The target is the Eaf protein of a Salmonella phage: MSNIDKLNDHELVDLKRDIERELKRRAEGPKITTYYVVSCITDAQHFTDMDCALRCLKRVTEDLMEWVAESPENRDYVNRCTGIVGAKLQVEEMNLDHFNMCVAEKYFDDICYPPETAQ

We start from this antibody Fv, numbered sequentially along each chain: VH: QVQLQQSGPRLVRPSQTLSLTCAISGDSITTGGRDWSWIRQSPSRGLEWLGRTYPGPRQSNDYAVSVKSRITVNPDTSRNQFTLQLNSVTPEDTALYYCARGRRGYSLFSYYFDYWGQGTLVTVSS VL: QSALTQPASVSGSPGQSITISCTGTSSDVGFGKAVSWYQQHPDKAPKVLLYEVSKRPSGVSSRFSGSKSGNTASLTISGLQAEDQADYHCSSRTIDGLWVFGGGTKLTVL

Predicted complex (target, then binder):
């Protein structure tokens, strides 16, 4: 069915449209999107939603600060390693098709950090 | 409704590879906020975490130092299962092996094992 | 040689409260809030009782409570009942992203 002279007019119109779409895709280059990574020490979590990533960063930072404040021993440990507190948010890029696959397969951590709640 | 069903041989000869499979139902191995671990239990060492796989957008694996040179944990997303391979086993690897789902909490590095497989007693003996 | 220290056994009478300790280091029990407790009846898989030091999953009785001070976590069982007779394991994640368990505690209800 790859022989053009065997296609009816409807099939030819569809093929033309598909070719034009692919040529446009190539001319525009690969589509890129961003996602968010919150990392701390040896752990990393990946988010599609910036608010979820920021809630994660806030909570991890508060936990580190609380731990550092609990004792001089904990404070001394941090001073020997990297300073006082080390959590970071990174914005990373990914091919849009790959991103959409990761969303469909639910690979991201977005459900883990709901909005802050009062007691 | 989440269930972890284990399978694999119960007798392994020294120097061979121990291979176990954990099949997941009621959940998807690809869903974020959880990871998948192997844990073993023996009278002499109690519960011992061996390793995990986190399939996320970039798969990551972590292994206990005591077995790191011999262990592999792999997800199989098409079959919704994950496997343990432990190479070059000795009689000291005789134990009751569990798979478990690790659930992420909200605090720093907070994970807990909320669902466990039924356990597989593996004997390493000639 | 478990990484976390628990008493080998504890006992109590029905209706009493008992406490099981779990002592580690500043790099595990003392780091963050990644302490969890598991109940294990004979010939059964462990079942989580508490996570994040003191939080109970849905379906776990409020008779189970947890706390942490420094490098020692505690599980308290109030209103002790016969079905509480089991092994109890604490666990913690380490600052290196690994897991450690206590040696386990056998609870006998007299």
């Amino acid at each position: 069915m790859s022989n053009i002279d065997k296609l009816n007019d409807h099939e030819l119109v569809d093929l033309k449209r598909d070719i034009e779409r692919e040529l446009k895709r190539r001319a525009e280059g690969p589509k890129i999107t961003t996602y968010y990574v919150v990392s701390c020490i040896t752990d990393a979590q990946h988010f599609t939603d910036m608010d979820c990533a920021l809630r994660c960063l806030k909570r991890v930072t508060e936990d580190l600060m609380e731990w550092v404040a609990e004792s001089p021993e904990n404070r001394d440990y941090v001073n020997r390693c990297t300073g006082i507190v080390g959590a970071k948010l990174q914005v990373e890029e990914m091919n849009l098709d790959h991103f959409n696959m990761c969303v469909a397969e639910k690979y991201f951590d977005d459900i883990c950090y709901p909005p802050e709640t009062a007691q | 409704q989440v269930q972890l069903q284990q399978s694999g041989p119960r007798l392994v000869r020294p120097s061979q590879t121990l291979s176990l499979t954990c099949a997941i139902s009621g959940d998807s191995i690809t869903t974020g906020g959880r990871d998948w671990s192997w844990i073993r239990q023996s009278p002499s060492r109690g519960l011992e975490w061996l390793g995990r796989t986190y399939p996320g957008p970039r798969q990551s694996n972590d292994y206990a130092v005591s077995v790191k040179s011999r262990i592999t944990v792999n997800p199989d997303t098409s079959r919704n299962q994950f496997t343990l391979q432990l190479n070059s086993v000795t009689p000291e690897d005789t134990a009751l092996y569990y798979c478990a789902r690790g659930r992420r909490g909200y605090s720093l590095f907070s994970y807990y094992f909320d669902y466990w497989g039924q356990g597989t007693l593996v004997t390493v003996s000639s | 040689q478990s990484a976390l220290t628990q008493p080998a056994s504890v006992s109590g009478s029905p209706g009493q409260s008992i406490t099981i300790s779990c002592t580690g280091t500043s790099s595990d029990v003392g780091f963050g809030k990644a302490v969890s407790w598991y109940q294990q009846h004979p010939d059964k898989a462990p079942k989580v009782l508490l996570y994040e030091v003191s939080k109970r999953p849905s379906g776990v009785s409020s008779r189970f409570s947890g706390s942490k001070s420094g490098n020692t976590a505690s599980l308290t069982i109030s209103g002790l009942q016969a079905e509480d007779q089991a092994d109890y394991h604490c666990s913690s994640r380490t600052i290196d992203g690994l897991w450690v368990f206590g040696g386990g505690t056998k609870l006998t209800v007299l």

All structures and effects on binding here are computed estimates, untested by experiment.

Our first variant pairs H:L108->R with L:I95->S, where H: and L: mark the antibody's heavy and light chains and unprefixed residues belong to the target. The leucine sits against C40, V60, D63 and L64, and the isoleucine against I41 and Y77. Predicted binding is weaker, so the starting design remains the current lead. The variant has no reliable pose to inspect, though a charge among mostly nonpolar neighbors and the loss of a hydrophobic side chain are both plausible costs.

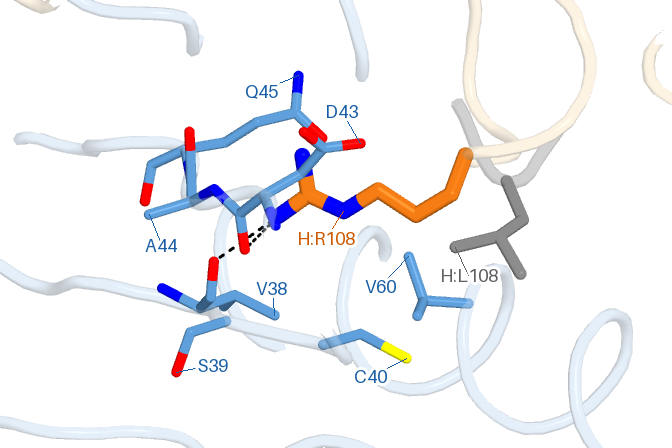
H:L108->R near C40, D43 and V60, with the old side chain gray, the new one orange and target residues blue. Throughout, dashed lines are the polar contacts of just the one model drawn; the description keeps to bonds found in a majority of the models.

Next come H:G33->M, H:F109->E and L:S27->M. The glycine's backbone hydrogen-bonds to D109, the phenylalanine rests on D43, and the serine grazes Y77. Predicted binding is about the same, and we keep the current lead. The methionines add packing against D109, I111 and Y77, but the glutamate lands near the negative D63, so gains and costs may cancel.

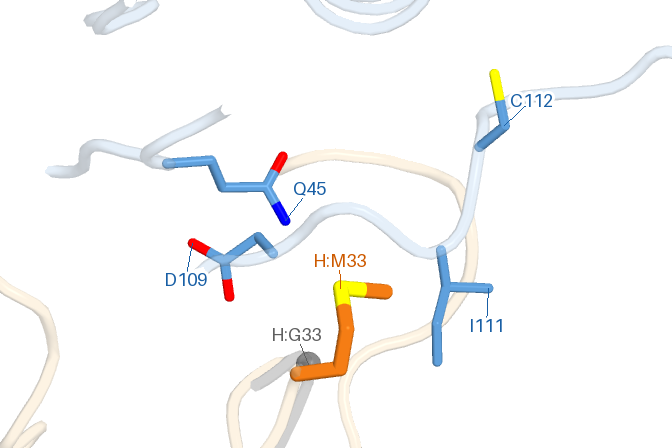
H:G33->M beside target residues D109 and I111.

Now take H:L108->A with L:F31->W. The leucine, in CDR-H3, covers the patch around V60 and L64, while the phenylalanine, in CDR-L1, touches I41 and W67. This variant is predicted to bind better and becomes the current lead. The alanine keeps contact with V60, and the tryptophan extends beyond the phenylalanine's footprint to C40, L64 and G86. It seems to take over surface the leucine has vacated, although we cannot divide the credit.

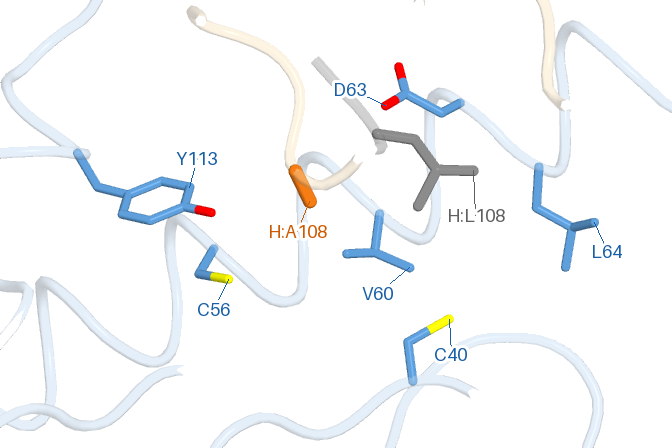
H:L108->A among target residues C40, V60, D63 and L64.

From there we try H:T31->Y, H:Y106->D and L:W31->F. The threonine only brushes E105 and K106, the tyrosine's backbone bonds to R59, and the tryptophan spans the patch from C40 to W67. Predicted binding hardly moves, and the current lead stays. H:Y31 settles against E105 and K106, H:D106 preserves the backbone bond, and L:F31 retreats to I41 and W67. Either phenylalanine is adequate here or the other changes compensate.

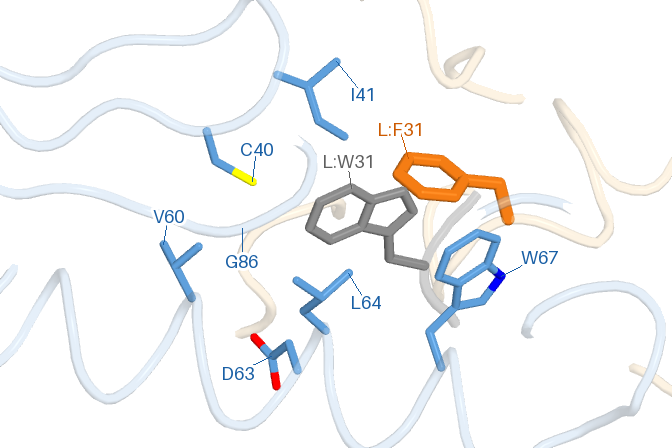
L:W31->F with target residues C40, I41, L64 and W67.

Consider H:G33->Y, H:R104->F and L:G30->I. The glycines make backbone hydrogen bonds to D109 and W67 respectively, and the arginine lies along C112 and Y113, bonding to the latter. The combination is predicted to bind worse and is dropped. H:Y33 gains contacts around I111, but the antibody shifts, the bonds from H:R104 and L:G30 disappear, and H:A108 leaves V60. The local gain probably cannot repay the disturbed fit.

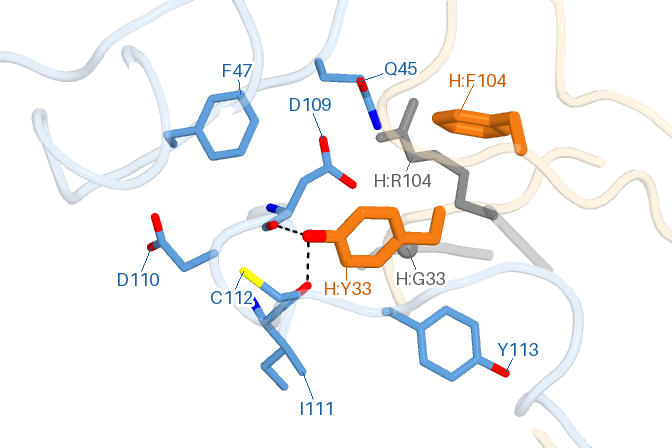
H:G33->Y and H:R104->F near Q45, D109, I111 and Y113.

Another variant carries H:G33->K, H:Y106->T and L:W31->R. The old heavy-chain residues bond through their backbones to D109 and R59, and the tryptophan covers its hydrophobic patch. Predicted binding is far weaker, so we discard it. Although the lysine finds a salt bridge to D110 and the threonine's backbone bonds to Y113, the arginine retains only W67. Losing the aromatic packing is the likeliest cause.

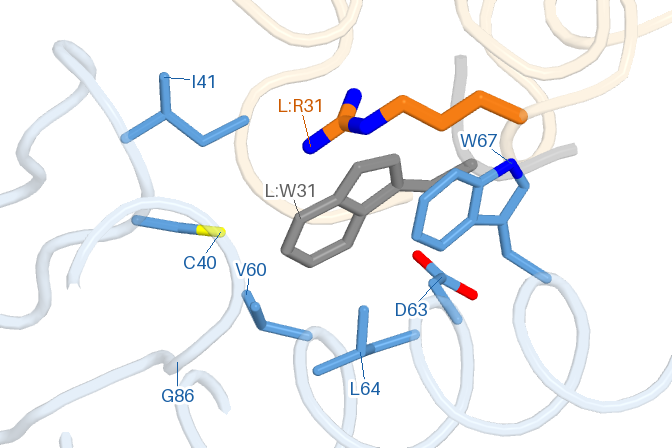
L:W31->R with target residues C40, I41, L64 and W67.

Here is a single change in CDR-H1, H:D35->R, at an aspartate with no consistent target contact. Predicted binding is stronger, and this becomes the current lead. The arginine forms a salt bridge with D43 and a hydrogen bond to the backbone of A44, while H:R52 and H:D62 pick up bonds to T42. This time the credit is clear, and the likely reason is that a long, positive side chain reaches and complements an acidic site.

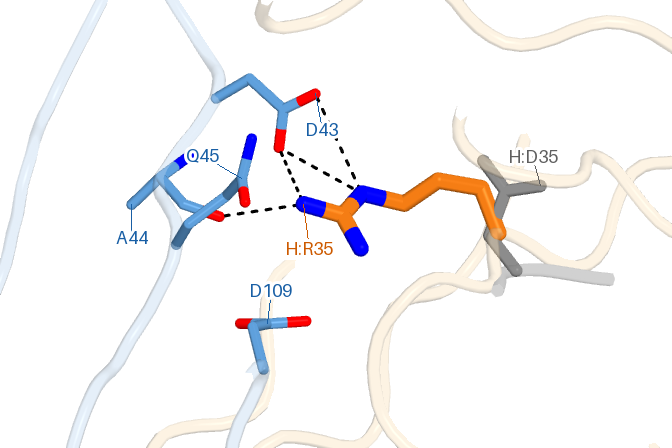
H:D35->R beside target residues D43, A44 and Q45.

On that background we try H:T31->Y alone, where the threonine makes glancing contact with E105 and K106. Predicted binding is essentially unchanged, so the threonine stays. The ring does lean on K106, but that small addition apparently counts for little.

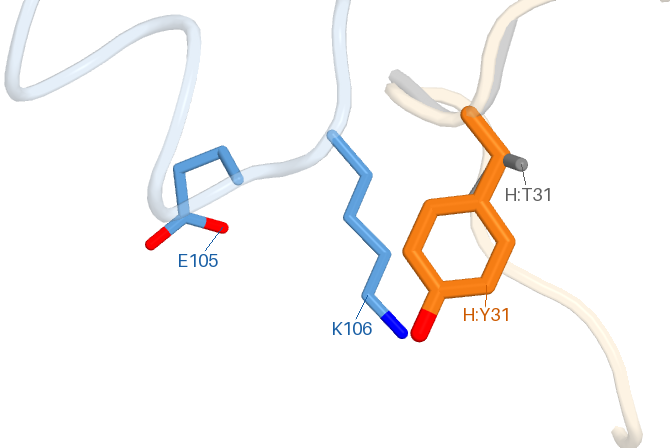
H:T31->Y next to target residues E105 and K106.

What about H:G33->K with L:I95->V? The glycine has its backbone bond to D109, and the isoleucine, in CDR-L3, touches Y77. The pair is predicted to bind about as well as the current lead and is not kept. The lysine exchanges the D109 bond for contact with I111, and the valine meets both W67 and Y77, which looks like an even trade.

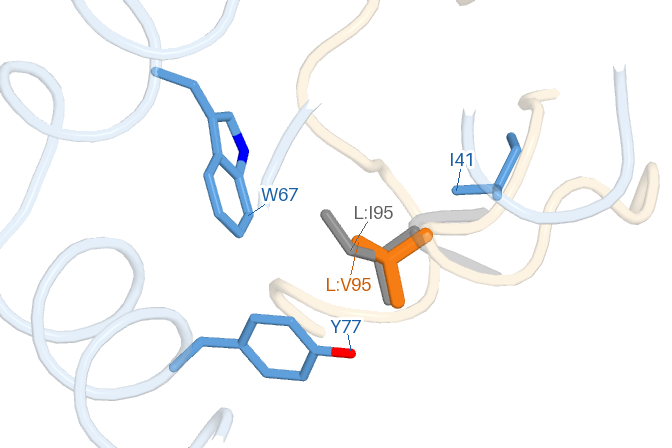
L:I95->V among target residues I41, W67 and Y77.

We turn to H:S107->R and L:D96->F. Both old residues are loosely engaged, the serine near R59, D63 and Y113, the aspartate near I41 and T42. Predicted binding holds level, leaving the current lead in place. The arginine forms salt bridges with D63 and E66, while the phenylalanine makes only faint contact. Surface salt bridges often yield little, because the charges must give up water to pair, and that may apply here.

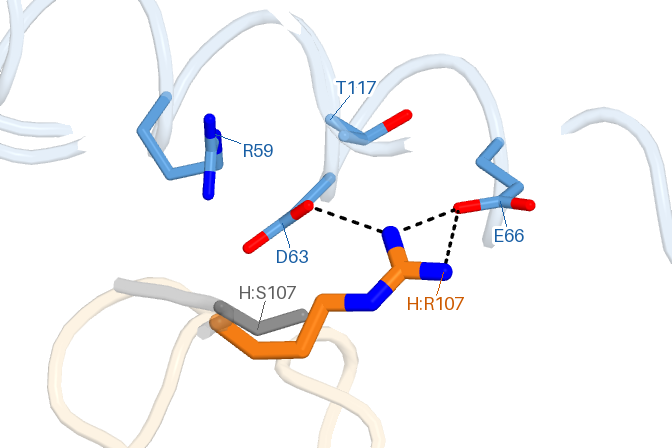
H:S107->R near target residues R59, D63 and E66.

Now H:S107->R joins H:G33->K and L:I95->V, replacing the serine near D63, the glycine bonded to D109 and the isoleucine on Y77. Together they are predicted to bind worse, and we set them aside. The arginine again pairs with D63 and E66, but also approaches the positive R59. The lysine again gives up the D109 bond, the valine touches W67 and Y77, and H:R104 loses its bond to I111 and its packing against Y113. Small costs that were tolerated separately may be adding up.

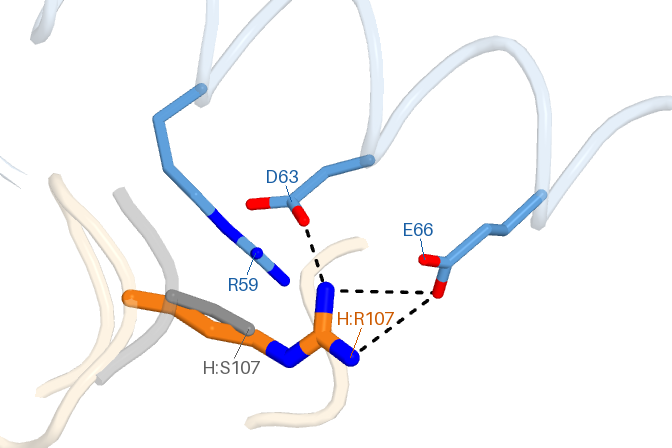
H:S107->R with R59, D63 and E66 of the target helix.

Suppose we combine H:S107->R with H:T31->Y, replacing the faint contacts near D63 and near E105 and K106. There is no clear change in predicted binding, and the current lead stands. The arginine makes its salt bridges, and the tyrosine lies against E105 and K106. Losses elsewhere, including the bond from L:S26 to N74, may offset them.

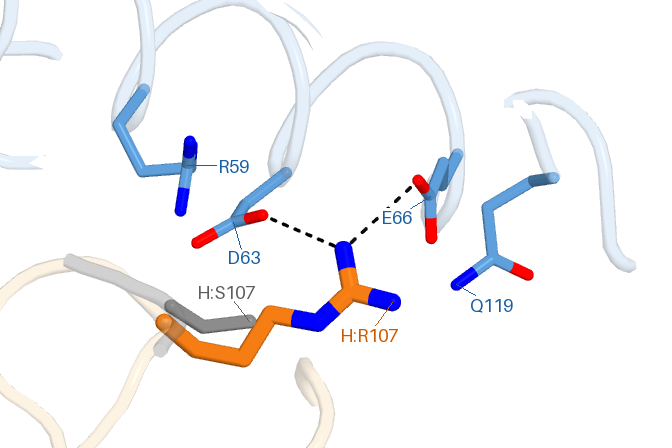
H:S107->R alongside R59, D63, E66 and Q119.

Our next variant has H:A108->S, L:W31->R and L:I95->A. The alanine sits on R59 and V60 and bonds through its backbone to D63, the tryptophan covers the patch around L64 and W67, and the isoleucine rests on Y77. It is predicted to bind far worse, and we leave it behind. The serine moves toward Q45 and Y113, L:A95 touches W67 and Y77, and the arginine turns to the polar S71, E73 and N74. H:R35 also loses its bridge to D43. The new polar contacts seem a poor substitute for covering the hydrophobic patch.

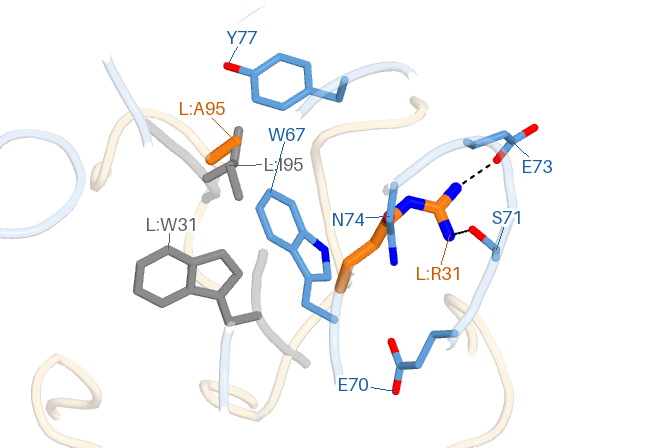
L:W31->R and L:I95->A near W67, E73, N74 and Y77, with the old antibody overlaid on the new pose.

Now we look at H:Y54->H, H:F109->Y and L:G30->L. The tyrosine, in CDR-H2, bonds to H46 and D109, the phenylalanine nestles among V38, C40, A44 and V60, and the glycine's backbone bonds to W67. Predicted binding is weaker, so none is kept. The histidine makes neither bond, the new tyrosine shifts toward I41 and G86, and the leucine trades the W67 bond for contact with I41. Any of these could be responsible.

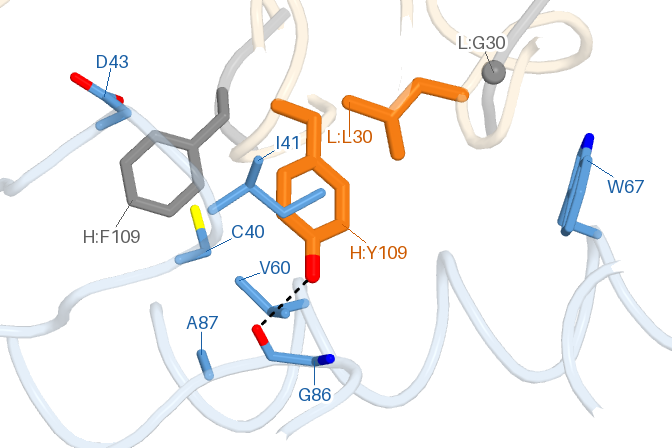
H:F109->Y and L:G30->L among C40, I41, V60, W67 and G86.

Then we put together H:T31->Y, H:S107->R and L:D96->F, at residues that only skim the target near K106, D63 and T42 respectively. Predicted binding is slightly stronger, and all three enter the current lead. The tyrosine rests on E105 and K106, the arginine bridges to D63 and E66 despite the nearby R59, and the phenylalanine's backbone bonds to T42. Since the subsets we have tried make no clear difference, modest contributions probably accumulate.

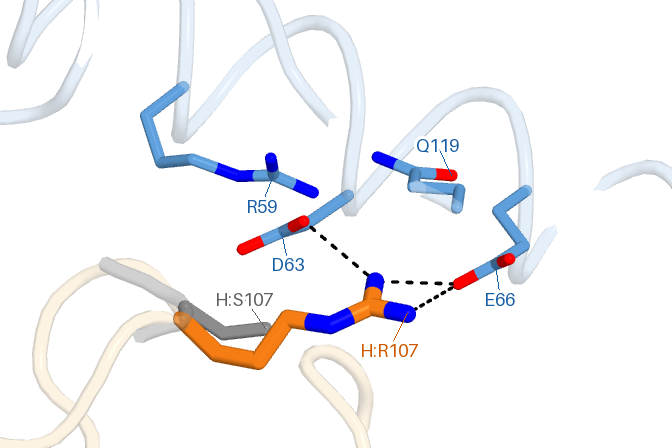
H:S107->R beside target residues R59, D63 and E66.

We move on to H:G32->W, H:G56->I and H:Y111->T. The first glycine bonds backbone to backbone with K106, the second grazes Y107, and the tyrosine bonds to Q45. This variant is predicted to bind far worse and is dropped. Its pose is too uncertain for contacts to explain why, but bulky replacements for glycine may crowd the target or distort the loops.

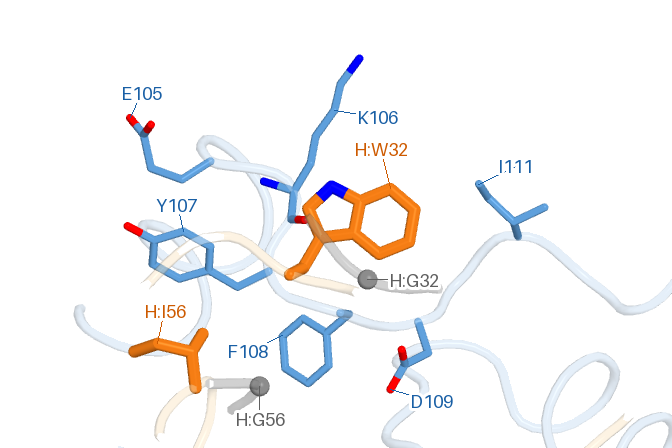
H:G32->W and H:G56->I near K106, Y107 and D109.

How about H:Y106->D with H:R107->K? The tyrosine brushes R59 and Y113, and the arginine pairs with D63 and E66. Predicted binding stays about level, and the current lead remains. The aspartate's backbone bonds to R59, while the lysine keeps only the E66 bridge but avoids close approach to R59, plausibly a balanced exchange.

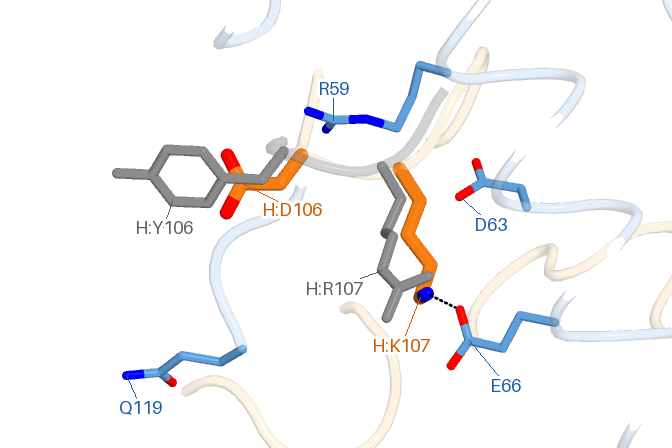
H:R107->K and H:Y106->D with R59, D63 and E66.

Take H:Y106->D together with H:A108->L and L:W31->F. The tyrosine lies loosely by R59 and Y113, the alanine meets R59, V60 and D63, and the tryptophan stretches from C40 to W67. Predicted binding is weaker, and we keep the current lead. The aspartate's backbone bonds to Y113, the leucine reaches S39, C40 and Q45, and the phenylalanine gives up C40 and V60. H:R35 loses D43 as well. The other two changes were tolerated on an earlier background, so crowding by the leucine is a reasonable suspect.

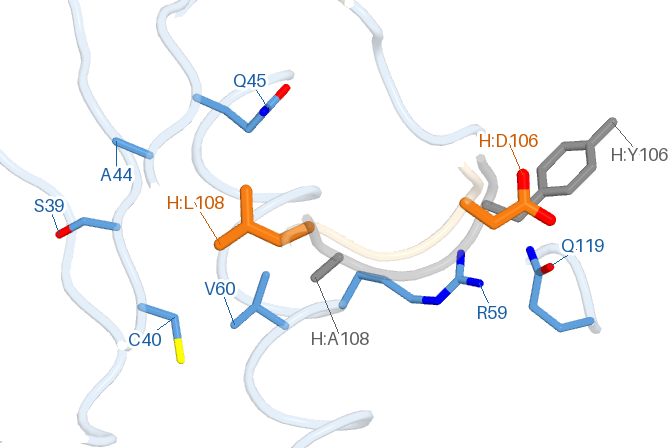
H:A108->L and H:Y106->D near C40, Q45, R59, V60 and Q119.

The best design overall carries H:T31->Y, H:D35->R, H:S107->R, H:L108->A, L:F31->W and L:D96->F. It is predicted to bind far better than the start, with a confidently modeled interface.

Here is its sequence: VH: QVQLQQSGPRLVRPSQTLSLTCAISGDSITYGGRRWSWIRQSPSRGLEWLGRTYPGPRQSNDYAVSVKSRITVNPDTSRNQFTLQLNSVTPEDTALYYCARGRRGYRAFSYYFDYWGQGTLVTVSS VL: QSALTQPASVSGSPGQSITISCTGTSSDVGWGKAVSWYQQHPDKAPKVLLYEVSKRPSGVSSRFSGSKSGNTASLTISGLQAEDQADYHCSSRTIFGLWVFGGGTKLTVL

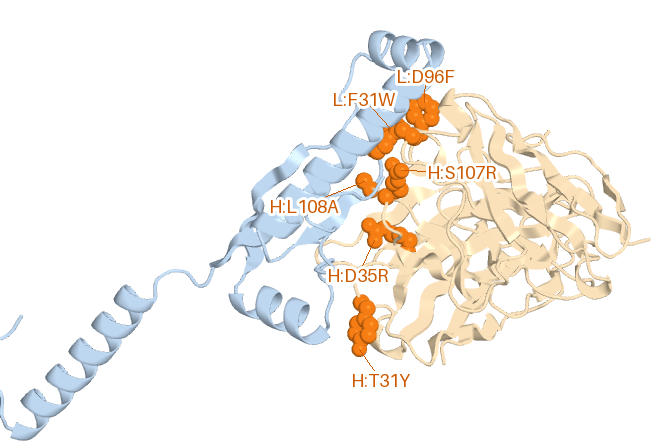
The whole final complex, with the target pale blue, the antibody pale orange and the changed side chains as orange spheres.

So what does this target want? The predictions favor an aromatic ring on the hydrophobic patch of C40, V60, L64 and W67, best supplied here by L:W31 beside a small H:A108, with H:F109 packing nearby. They also favor positive charge around D43, where H:R35 joins H:R52 and L:R93. Hydrogen bonds from H:Y54 and H:R104 and hydrophobic contact from L:I95 appear to support that core, while H:Y31, H:R107 and L:F96 add only a little, and only in combination. The predictions argue against arginine in place of L:W31 or H:A108, and against bulky replacements for H:G32, H:G56 and L:G30, though each of those warnings comes from variants with several changes at once.